The target is an anti-sigma factor antagonist from Pseudonocardiaceae, and the surface the binder covers is built mostly from helices. One stretch of it runs from Ser62 through Ile65, Ala66, Ile69 and Asn70 to Lys72, His73 and Arg74. Beside it lies a second patch: Ile97, Ser98, Gln99, Val100 and Ala103. The surface is therefore mixed, with a greasy middle bordered by polar and positively charged residues.

Target sequence: MTEHTTGRVTTTELDDGLLLVHVSGSLDAASHRPVAAELNALFERRPPSMVLDLREVDFMGSAGIALLINAKHRAGRLGTPFAVVADSRSVLRPLQISQVDGALPVHPTVDAAVAAVRLVST

The binder is a 67-residue miniprotein that meets this surface with its second and third helices and the loop after them. In helix 2, Phe33 packs against the target's Ile69 and Val100, Leu37 sits among the target's Ser62, Ile65 and Ser98, and Asp27 and Asp38 hydrogen-bond to the target's Asn70 and Ser62. In helix 3, Leu57 and Arg58 lie against the target's Gln99, and Leu65 against its Ile69.

Starting binder: MTDEERRRIERQIIDKLEAIEEMTDPDAIAEAFAAALDLRELLAGYPGSVRRADRHLRRVVRRYLIR

A model of the two together, with the target as the first chain:
């Protein structure tokens, strides 16, 4: 086993049906597909809103960046309010380098992201 | 790396990004974008090449990944 292990997903559903999706571990070419599959399945449930919490992601490769873009695109096509939580260099720097940081609704805290998606859904 | 190798990598980045214009499958688009980013990393140390690659990346993000 290497230090870049499979990314992990856990989900918390809030009172209003908002899905708070916690991702941990690495998001790279080897580990991103199971995370992408779980996200797609969650979007297919048509939640009223979704927040993707990346605070525990410790490595973000190009496949992880592409996963986030796909998630934003899918959320837009489904009409699902969507936000991302990130506060670490492991996530923020790759987003800046890849030119996508302005295209993703990134918030520094879960509370801020949840407030943002709830405002859109009211 | 040689100038020939560097220019070949730049062309590959452009090819990957241009292919996105003909795609409708979001998973294929994401894979092509990731491949272009991997190729971009090979250009570390060549700021002119990085600037040219980044121009194409910004174009794809603006036109195809936000809508």
């Amino acid at each position: 086993m290497t230090e870049h292990t499979t990314g992990r997903v856990t989900t918390t559903e809030l009172d209003d049906g908002l899905l708070l999706v916690h991702v941990s571990g690495s998001l790279d070419a080897a580990s991103h597909r199971p995370v992408a599959a779980e996200l797609n399945a969650l979007f297919e449930r048509r939640p009223p809103s979704m927040v993707l919490d990346l605070r525990e992601v410790d490595f973000m490769g190009s496949a992880g960046i592409a996963l986030l873009i796909n998630a934003k695109h899918r959320a837009g096509r489904l009409g699902t309010p969507f936000a991302v939580v990130a506060d670490s260099r492991s996530v923020l720097r790759p987003l800046q380098i890849s030119q996508v940081d302005g295209a993703l609704p990134v918030h520094p805290t879960v509370d801020a992201a949840v407030a943002a998606v709830r405002l859109v859904s009211t | 790396m040689t100038d020939e190798e560097r220019r070949r990598i730049e062309r590959q980045i452009i090819d990957k990004l241009e292919a996105i214009e003909e795609m409708t499958d979001p998973d294929a688009i994401a894979e092509a974008f990731a491949a272009a980013l991997d190729l971009r990393e090979l250009l570390a140390g060549y700021p002119g090449s990085v600037r040219r690659a980044d121009r194409h990346l910004r174009r794809v993000v603006r036109r195809y990944l936000i809508r």

The structures and the verdicts on binding are all computed, and no experiment stands behind them. Each trial is compared with the parent, the best design so far.

### Trial 1: Phe33 to Ile, Arg40 to Ile, Val61 to Asn

Predicted binding affinity following these three mutations turns out lower, and the parent stays as it was. In the parent, Phe33 packs on the target's Ile69 and Val100, while Arg40 only grazes Ile97 and Val61 lightly meets Gln99, Val100 and Ala103. The variant settles into no trustworthy pose, so it offers no new contacts to read. Trading an aromatic ring for a smaller side chain and a nonpolar one for a polar one may both cost greasy contact, but the trial cannot separate the three.

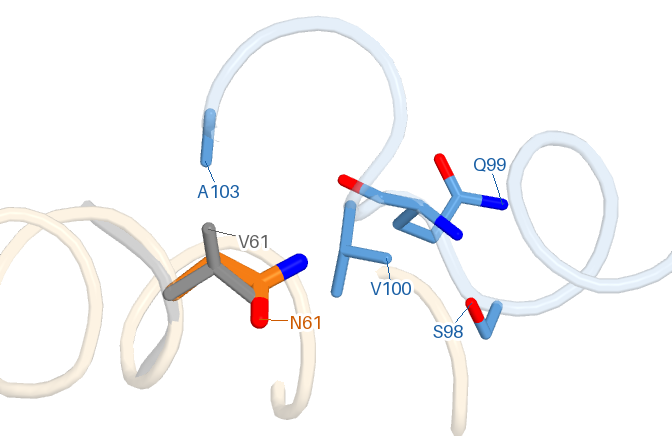
Val61 to Asn, with the old side chain in gray, the new one in orange and the target's Ser98, Gln99, Val100 and Ala103 in blue; the variant is laid onto the earlier design's pose. Dashes in these pictures mark polar contacts in a single prediction; a bond that most other predictions lack is treated as absent in the text.

### Trial 2: Leu37 to Ser

Predicted consequence of Leu37 to Ser: weakened binding. The parent is kept. Leu37, in helix 2, packs on the target's Ser62, Ile65 and Ser98. With Ser in its place, the model no longer commits to a way of docking. A likely reason is that Ser is too small and too polar to replace the nonpolar contact Leu makes, particularly with Ile65.

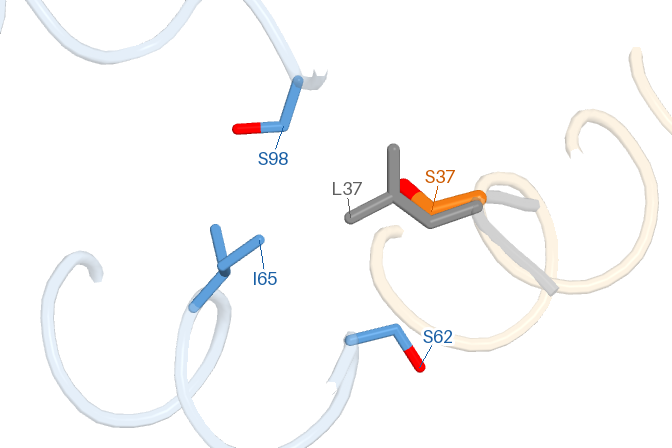
Leu37 to Ser beside the target's Ser62, Ile65 and Ser98, with the variant laid onto the earlier design's pose.

### Trial 3: Arg58 to Lys

According to the prediction, the Arg58 to Lys variant binds the target no differently from the parent, which is not replaced. Arg58, in helix 3, packs on the target's Gln99; Lys58 touches the same residue only lightly. Both side chains are long and positively charged, which may be why the swap matters so little.

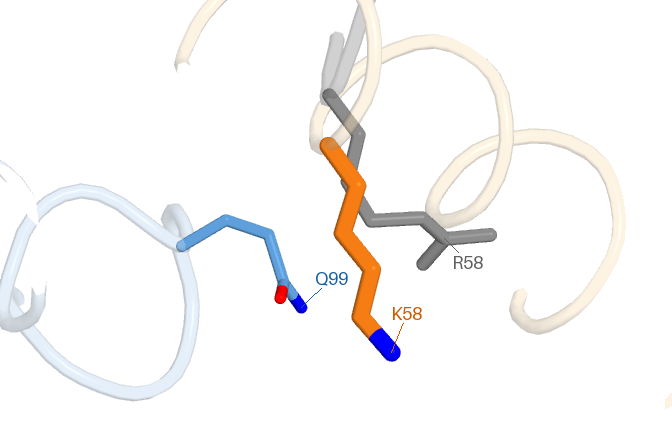
Arg58 to Lys beside the target's Gln99.

### Trial 4: Asp27 to Glu

Predicted binding affinity following Asp27 to Glu turns out higher, and the variant becomes the new parent. Asp27, near the start of helix 2, hydrogen-bonds to the target's Asn70. Glu27 keeps the negative charge on a longer side chain, yet here it makes only slight contact with Asn70. The contacts at this position thus do not explain the gain.

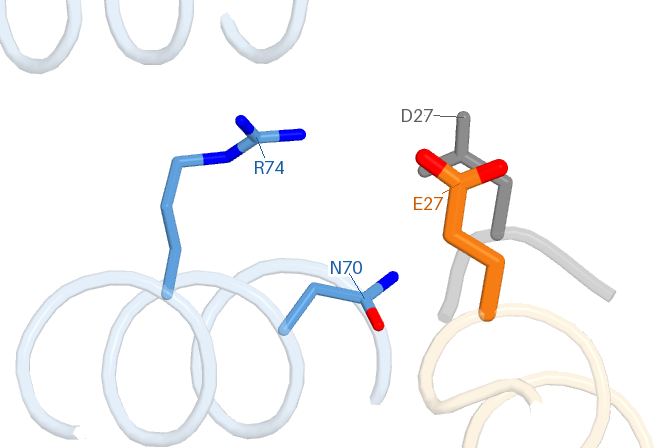
Asp27 to Glu beside the target's Asn70 and Arg74.

### Trial 5: Asp38 to His

Predicted consequence of Asp38 to His: weakened binding. The parent carries on unchanged. Asp38, in helix 2, hydrogen-bonds to the target's Ser62, and with His there the prediction gives no reliable pose. The bulkier ring may not fit where the compact Asp does.

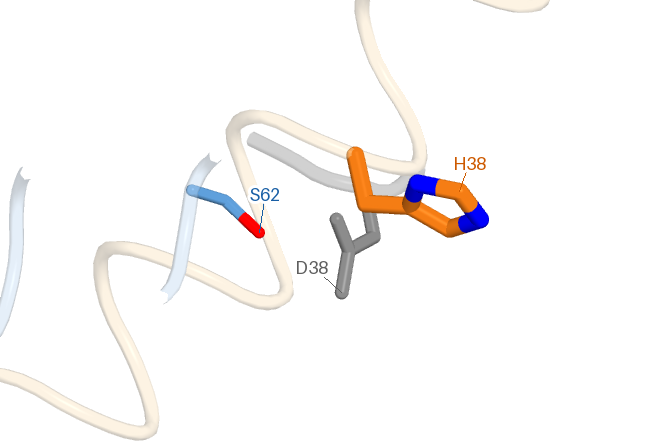
Asp38 to His beside the target's Ser62.

### Trial 6: Arg40 to Trp

According to the prediction, the Arg40 to Trp variant binds the target far worse than the parent, and it is set aside. Arg40, also in helix 2, has only a glancing contact with the target's Ile97, so the loss of that contact hardly accounts for so large a drop. The variant has no dependable pose. Perhaps the wide, rigid Trp ring cannot be accommodated where a flexible, charged side chain can.

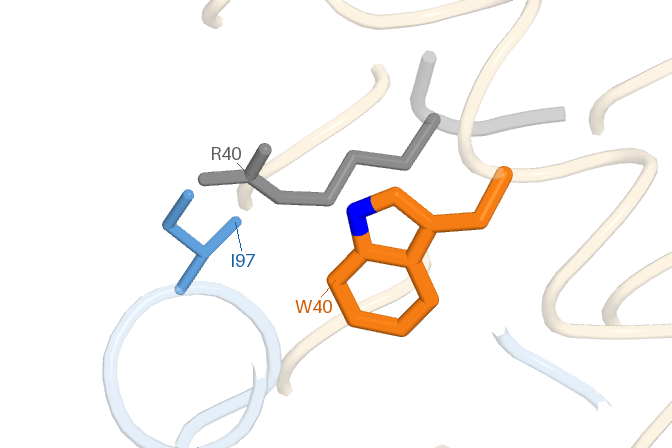
Arg40 to Trp beside the target's Ile97.

### Trial 7: Asp38 to Asn

Predicted binding affinity following Asp38 to Asn turns out unchanged, and the parent remains in place. Asn38 keeps the hydrogen bond to the target's Ser62, although Leu57 of the binder no longer packs on the target's Gln99. Asn is nearly the same size as Asp and also polar, which probably lets it stand in despite lacking the charge.

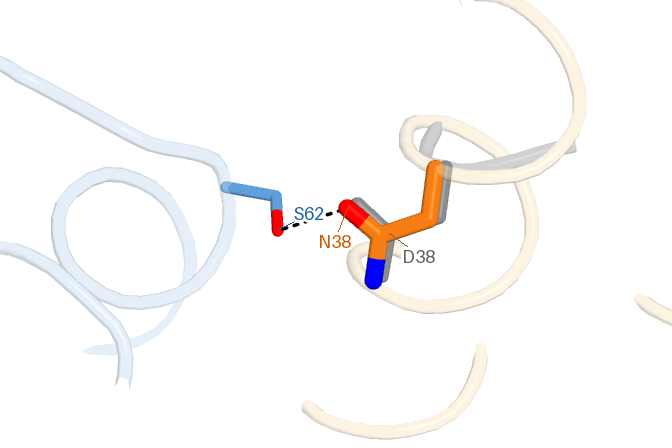
Asp38 to Asn beside the target's Ser62.

### Trial 8: Glu27 to Thr, Arg58 to Ala, Leu65 to Gly

Predicted consequence of this triple change: greatly weakened binding. None of it is carried forward. In the parent, Glu27 lightly touches the target's Asn70, Arg58 lightly touches Gln99, and Leu65 packs on Ile69. The variant loses any well-defined pose. Gly has no side chain with which to cover Ile69, a plausible part of the damage, but the three mutations arrive together and none can be singled out.

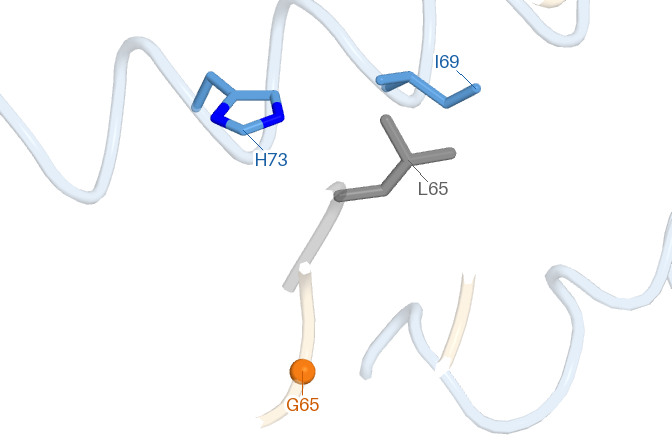
Leu65 to Gly beside the target's Ile69 and His73, with the variant laid onto the earlier design's pose.

### Trial 9: Asp38 to Thr

According to the prediction, the Asp38 to Thr variant binds the target worse than the parent, which stands. The hydrogen bond from Asp38 to the target's Ser62 has no counterpart to inspect, because the variant's pose is uncertain. Thr is polar but uncharged, and its polar group sits on a shorter side chain, so it may not serve Ser62 as Asp or Asn does.

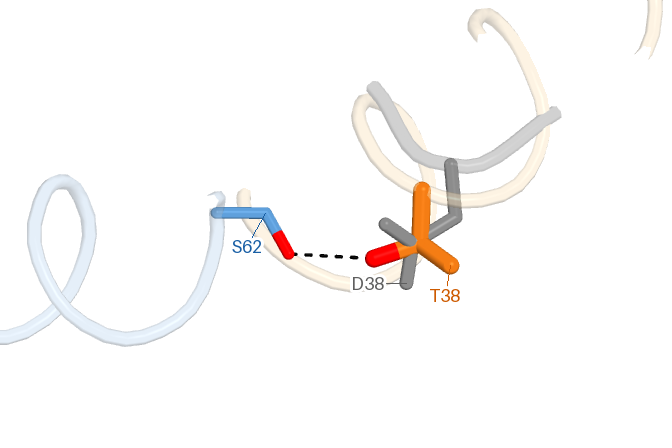
Asp38 to Thr beside the target's Ser62.

### Trial 10: Asp38 to Arg

Predicted binding affinity following Asp38 to Arg turns out lower, so the parent is retained. Arg38 still hydrogen-bonds to the target's Ser62, while Leu57 of the binder stops packing on Gln99. That same loss accompanies Asn38 in trial 7 without a penalty, so it is a weak explanation. More likely, a much longer side chain of opposite charge suits this spot poorly, even with the hydrogen bond in place.

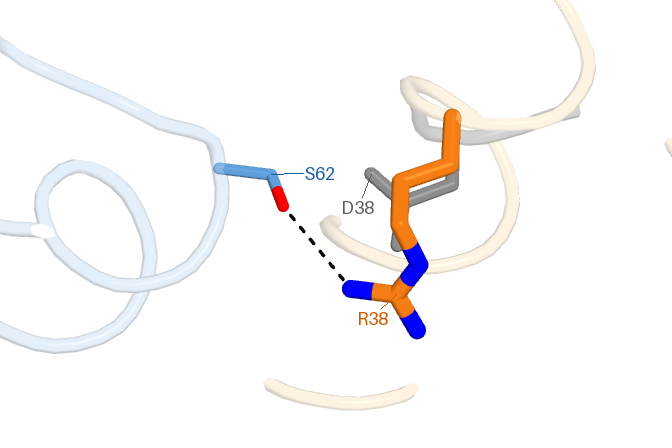
Asp38 to Arg beside the target's Ser62.

### Trial 11: His56 to Tyr, Leu65 to Phe

Predicted consequence of the pair: greatly strengthened binding. Both mutations enter the parent. Residue 56, in helix 3, has no steady contact with the target before or after. Phe65 still packs on the target's Ile69, as Leu65 did, and its backbone now hydrogen-bonds to Lys72. The backbone of Asp54 gains a hydrogen bond to Gln99, while Phe33 loses its packing on Ile65 and Leu57 its packing on Gln99. The larger aromatic side chain at 65 may cover the greasy surface better, though the trial does not isolate it from Tyr56.

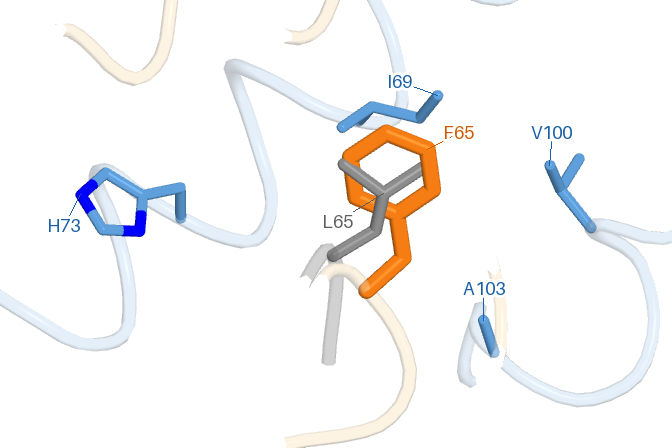
Leu65 to Phe beside the target's Ile69, His73, Val100 and Ala103.

### Trial 12: Ala34 to Arg, Leu57 to Tyr, Val61 to Leu

According to the prediction, this triple variant binds the target far worse than the parent, and it goes no further. The new side chains do find contacts: Arg34 packs on the target's Ser62 and Ala63, Tyr57 on Ser98, and Leu61 on Ile69 and Val100. Tyr64 of the binder also packs on Ile69 and His73 and hydrogen-bonds to His73. In exchange, Ala30 loses its packing on Ile69, Phe33 its packing on Val100, and Phe65 its backbone hydrogen bond to Lys72. Three larger side chains may crowd out an arrangement that already fits, and no single one can be blamed.

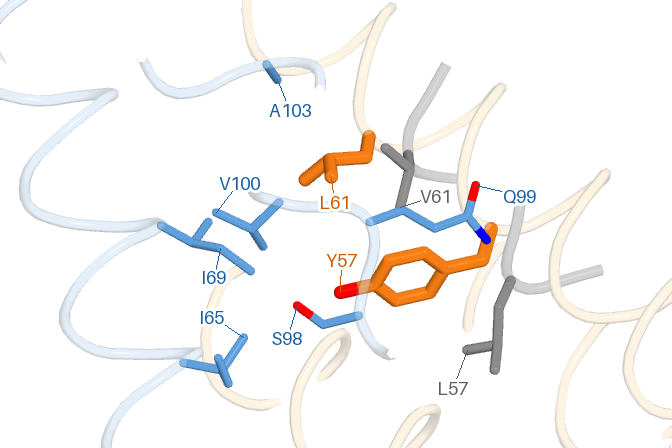
Val61 to Leu and Leu57 to Tyr beside the target's Ile65, Ile69, Ser98, Gln99, Val100 and Ala103.

### Trial 13: Asp38 to Asn

Predicted binding affinity following Asp38 to Asn, now tested in the newer parent, turns out lower. The parent keeps its Asp. Asn38 again hydrogen-bonds to the target's Ser62, so the contacts do not explain the drop. The same mutation is neutral in trial 7, a reminder that an outcome can depend on the rest of the design.

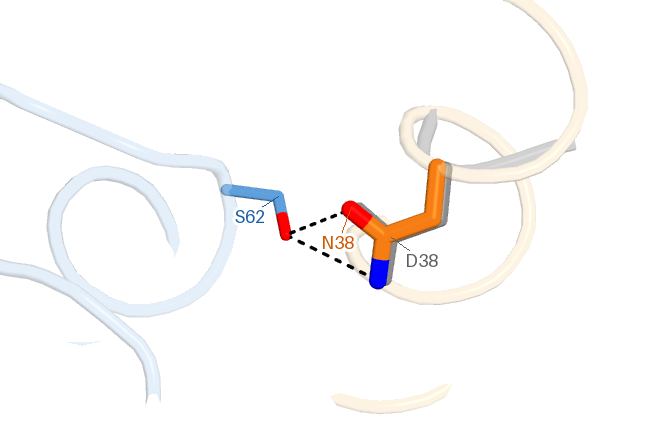
Asp38 to Asn beside the target's Ser62.

### Trial 14: Ala32 to Gln

Predicted consequence of Ala32 to Gln: strengthened binding. Gln32 joins the parent. This helix 2 position makes no steady contact with the target either as Ala or as Gln, so the contacts offer no reason for the gain.

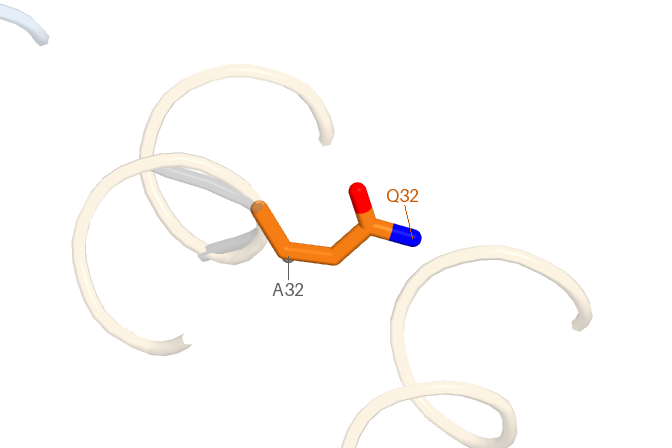
Ala32 to Gln, with no target residue close enough to be drawn.

### Trial 15: Leu42 to Arg, Leu57 to Ile, Ile66 to Ala

According to the prediction, this triple variant binds the target better than the parent and takes its place. Residue 42 has no steady contact in either form. Ile57 packs on the target's Gln99, which Leu57 only brushed. At 66, in the loop after helix 3, Ile packs on Ala103 and makes a backbone hydrogen bond to Lys72, whereas Ala meets both only faintly. The firmer contact at 57 may help, but the gain belongs to the three together.

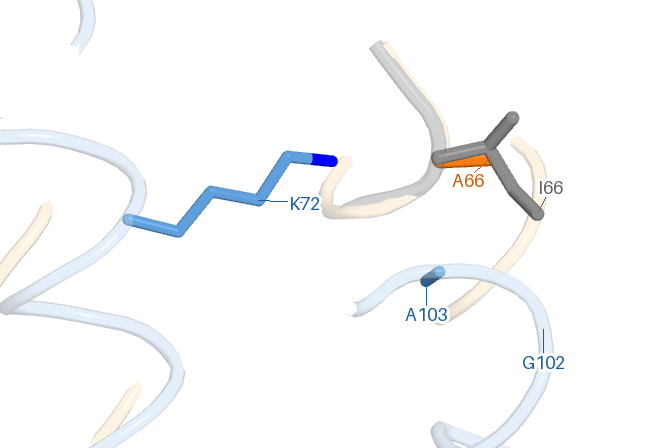
Ile66 to Ala beside the target's Lys72, Gly102 and Ala103.

### Trial 16: Asp38 to Glu, Ala66 to Leu

Predicted binding affinity following this pair turns out lower, and the parent is left alone. Glu38 preserves the hydrogen bond to the target's Ser62, and Leu66 packs on Ala103, where Ala66 made only light contact. Arg67, however, loses its backbone hydrogen bond to Lys72. The bulkier Leu66 may disturb its neighbor, though the longer Glu38 could equally be at fault.

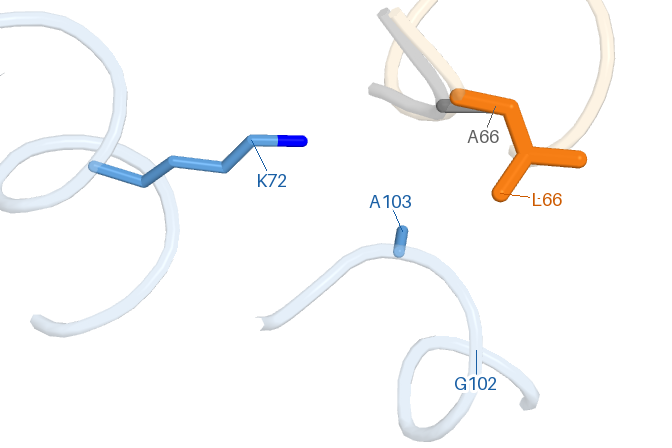
Ala66 to Leu beside the target's Lys72, Gly102 and Ala103.

### Trial 17: Glu27 to Leu, Ala30 to Thr, Phe65 to Tyr

Predicted consequence of the three mutations: greatly weakened binding. The parent survives intact. In it, Glu27 now packs on the target's Asn70 and forms a salt bridge with Arg74, Ala30 packs on Ala66 and Ile69, and Phe65 packs on Ile69 with a backbone hydrogen bond to Lys72. The variant yields no pose worth reading. Leu has no charge to pair with Arg74, which probably contributes, but the shares of the other two stay unknown.

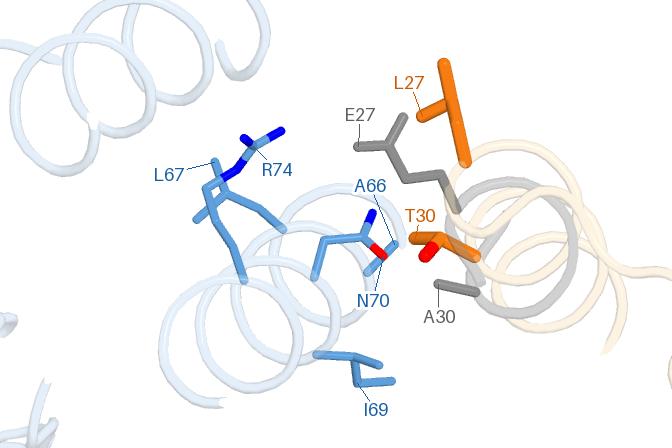
Ala30 to Thr and Glu27 to Leu beside the target's Ala66, Leu67, Ile69, Asn70 and Arg74, with the variant laid onto the earlier design's pose.

### Trial 18: Leu37 to Phe, Arg67 to Gln

According to the prediction, the double variant binds the target far worse than the parent, and neither mutation is kept. Leu37 packs on the target's Ser62, Ile65 and Ser98, and the backbone of Arg67 hydrogen-bonds to Lys72. No convincing pose emerges for the variant. Phe is nonpolar like Leu but larger, so it may overfill the space at 37; the part played by Gln67 cannot be told apart.

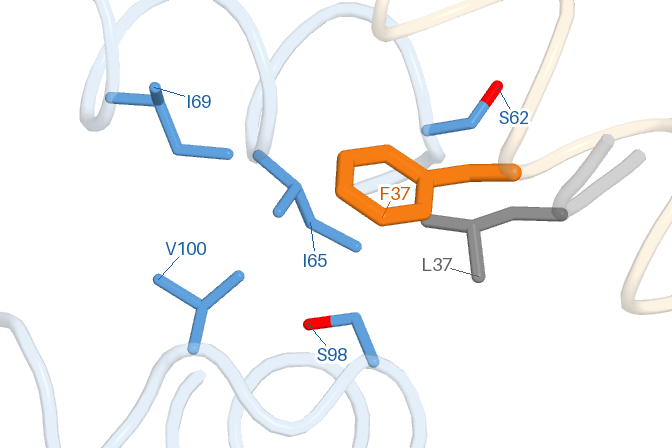
Leu37 to Phe beside the target's Ser62, Ile65, Ile69, Ser98 and Val100.

### Trial 19: Arg58 to Glu, Phe65 to Leu

Predicted binding affinity following this pair turns out lower, and the parent is not replaced. The binder shifts on the target. Glu58 touches Gln99 as lightly as Arg58 did, and Leu65 packs on Ile69, Lys72, His73 and Ala103 but gives up the backbone hydrogen bond to Lys72. Elsewhere, the backbone of Pro26 gains a hydrogen bond to Asn70, the Arg40 side chain gains one to the backbone of Ile97, and Asp54 packs on Gln99. Against this, Pro26 no longer packs on His73, and Glu27 loses both its packing on Asn70 and its salt bridge with Arg74. Losing that pairing of opposite charges may outweigh the new contacts.

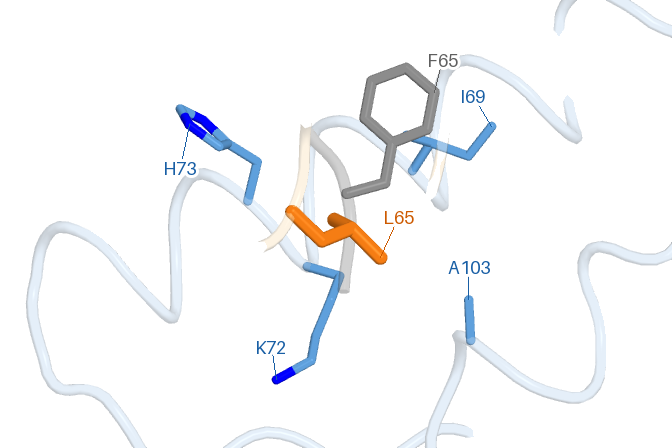
Phe65 to Leu beside the target's Ile69, Lys72, His73 and Ala103, with the old binder laid onto the new pose.

### What this target wants from a binder

The best design overall is the one made in trial 15, predicted to bind far better than the starting binder. It differs from it by Asp27 to Glu, Ala32 to Gln, Leu42 to Arg, His56 to Tyr, Leu57 to Ile, Leu65 to Phe and Ile66 to Ala.

Final binder: MTDEERRRIERQIIDKLEAIEEMTDPEAIAEQFAAALDLRERLAGYPGSVRRADRYIRRVVRRYFAR

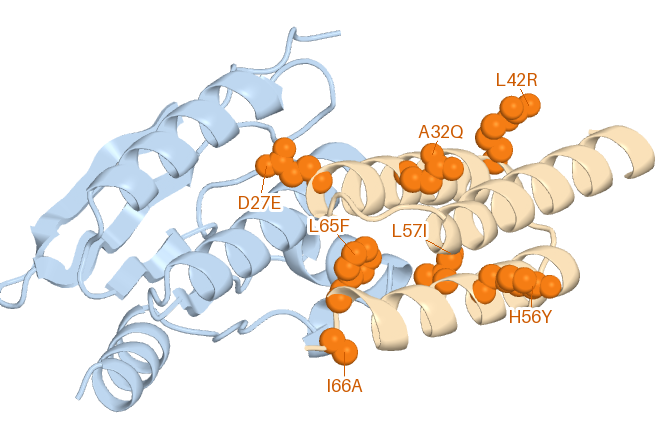
The whole final complex, with the target in pale blue, the binder in pale orange and the side chains that differ from the start as orange spheres.

The predictions favor a nonpolar core of well-fitted side chains. Leu37 is its clearest member: Ser there is worse on its own, and Phe is far worse in company with Gln67. At 65 they favor Phe against the target's Ile69, since the trials with Leu, Gly or Tyr there all fall short, though always alongside other mutations. Phe33, Ala30, Ala34 and Val61 are best left as they are, on the weaker evidence of combined trials alone.

Around that core, polar groups need the right size and charge. Position 38, facing the target's Ser62, favors Asp. Asn matches it once and falls behind once, His, Thr and Arg are all worse, and Glu is worse in a pair. Keeping the hydrogen bond is evidently not enough. Position 27 favors Glu, whose negative charge can meet the target's Arg74.

At the edges, position 58 tolerates Lys in place of Arg, while a small side chain at 66 appears in the best design and Leu there accompanies a loss. Trp at 40 is to be avoided, however slight that residue's contact looks. Gln32 helps without touching the target, so contacts are a guide to this surface and not a full account of it.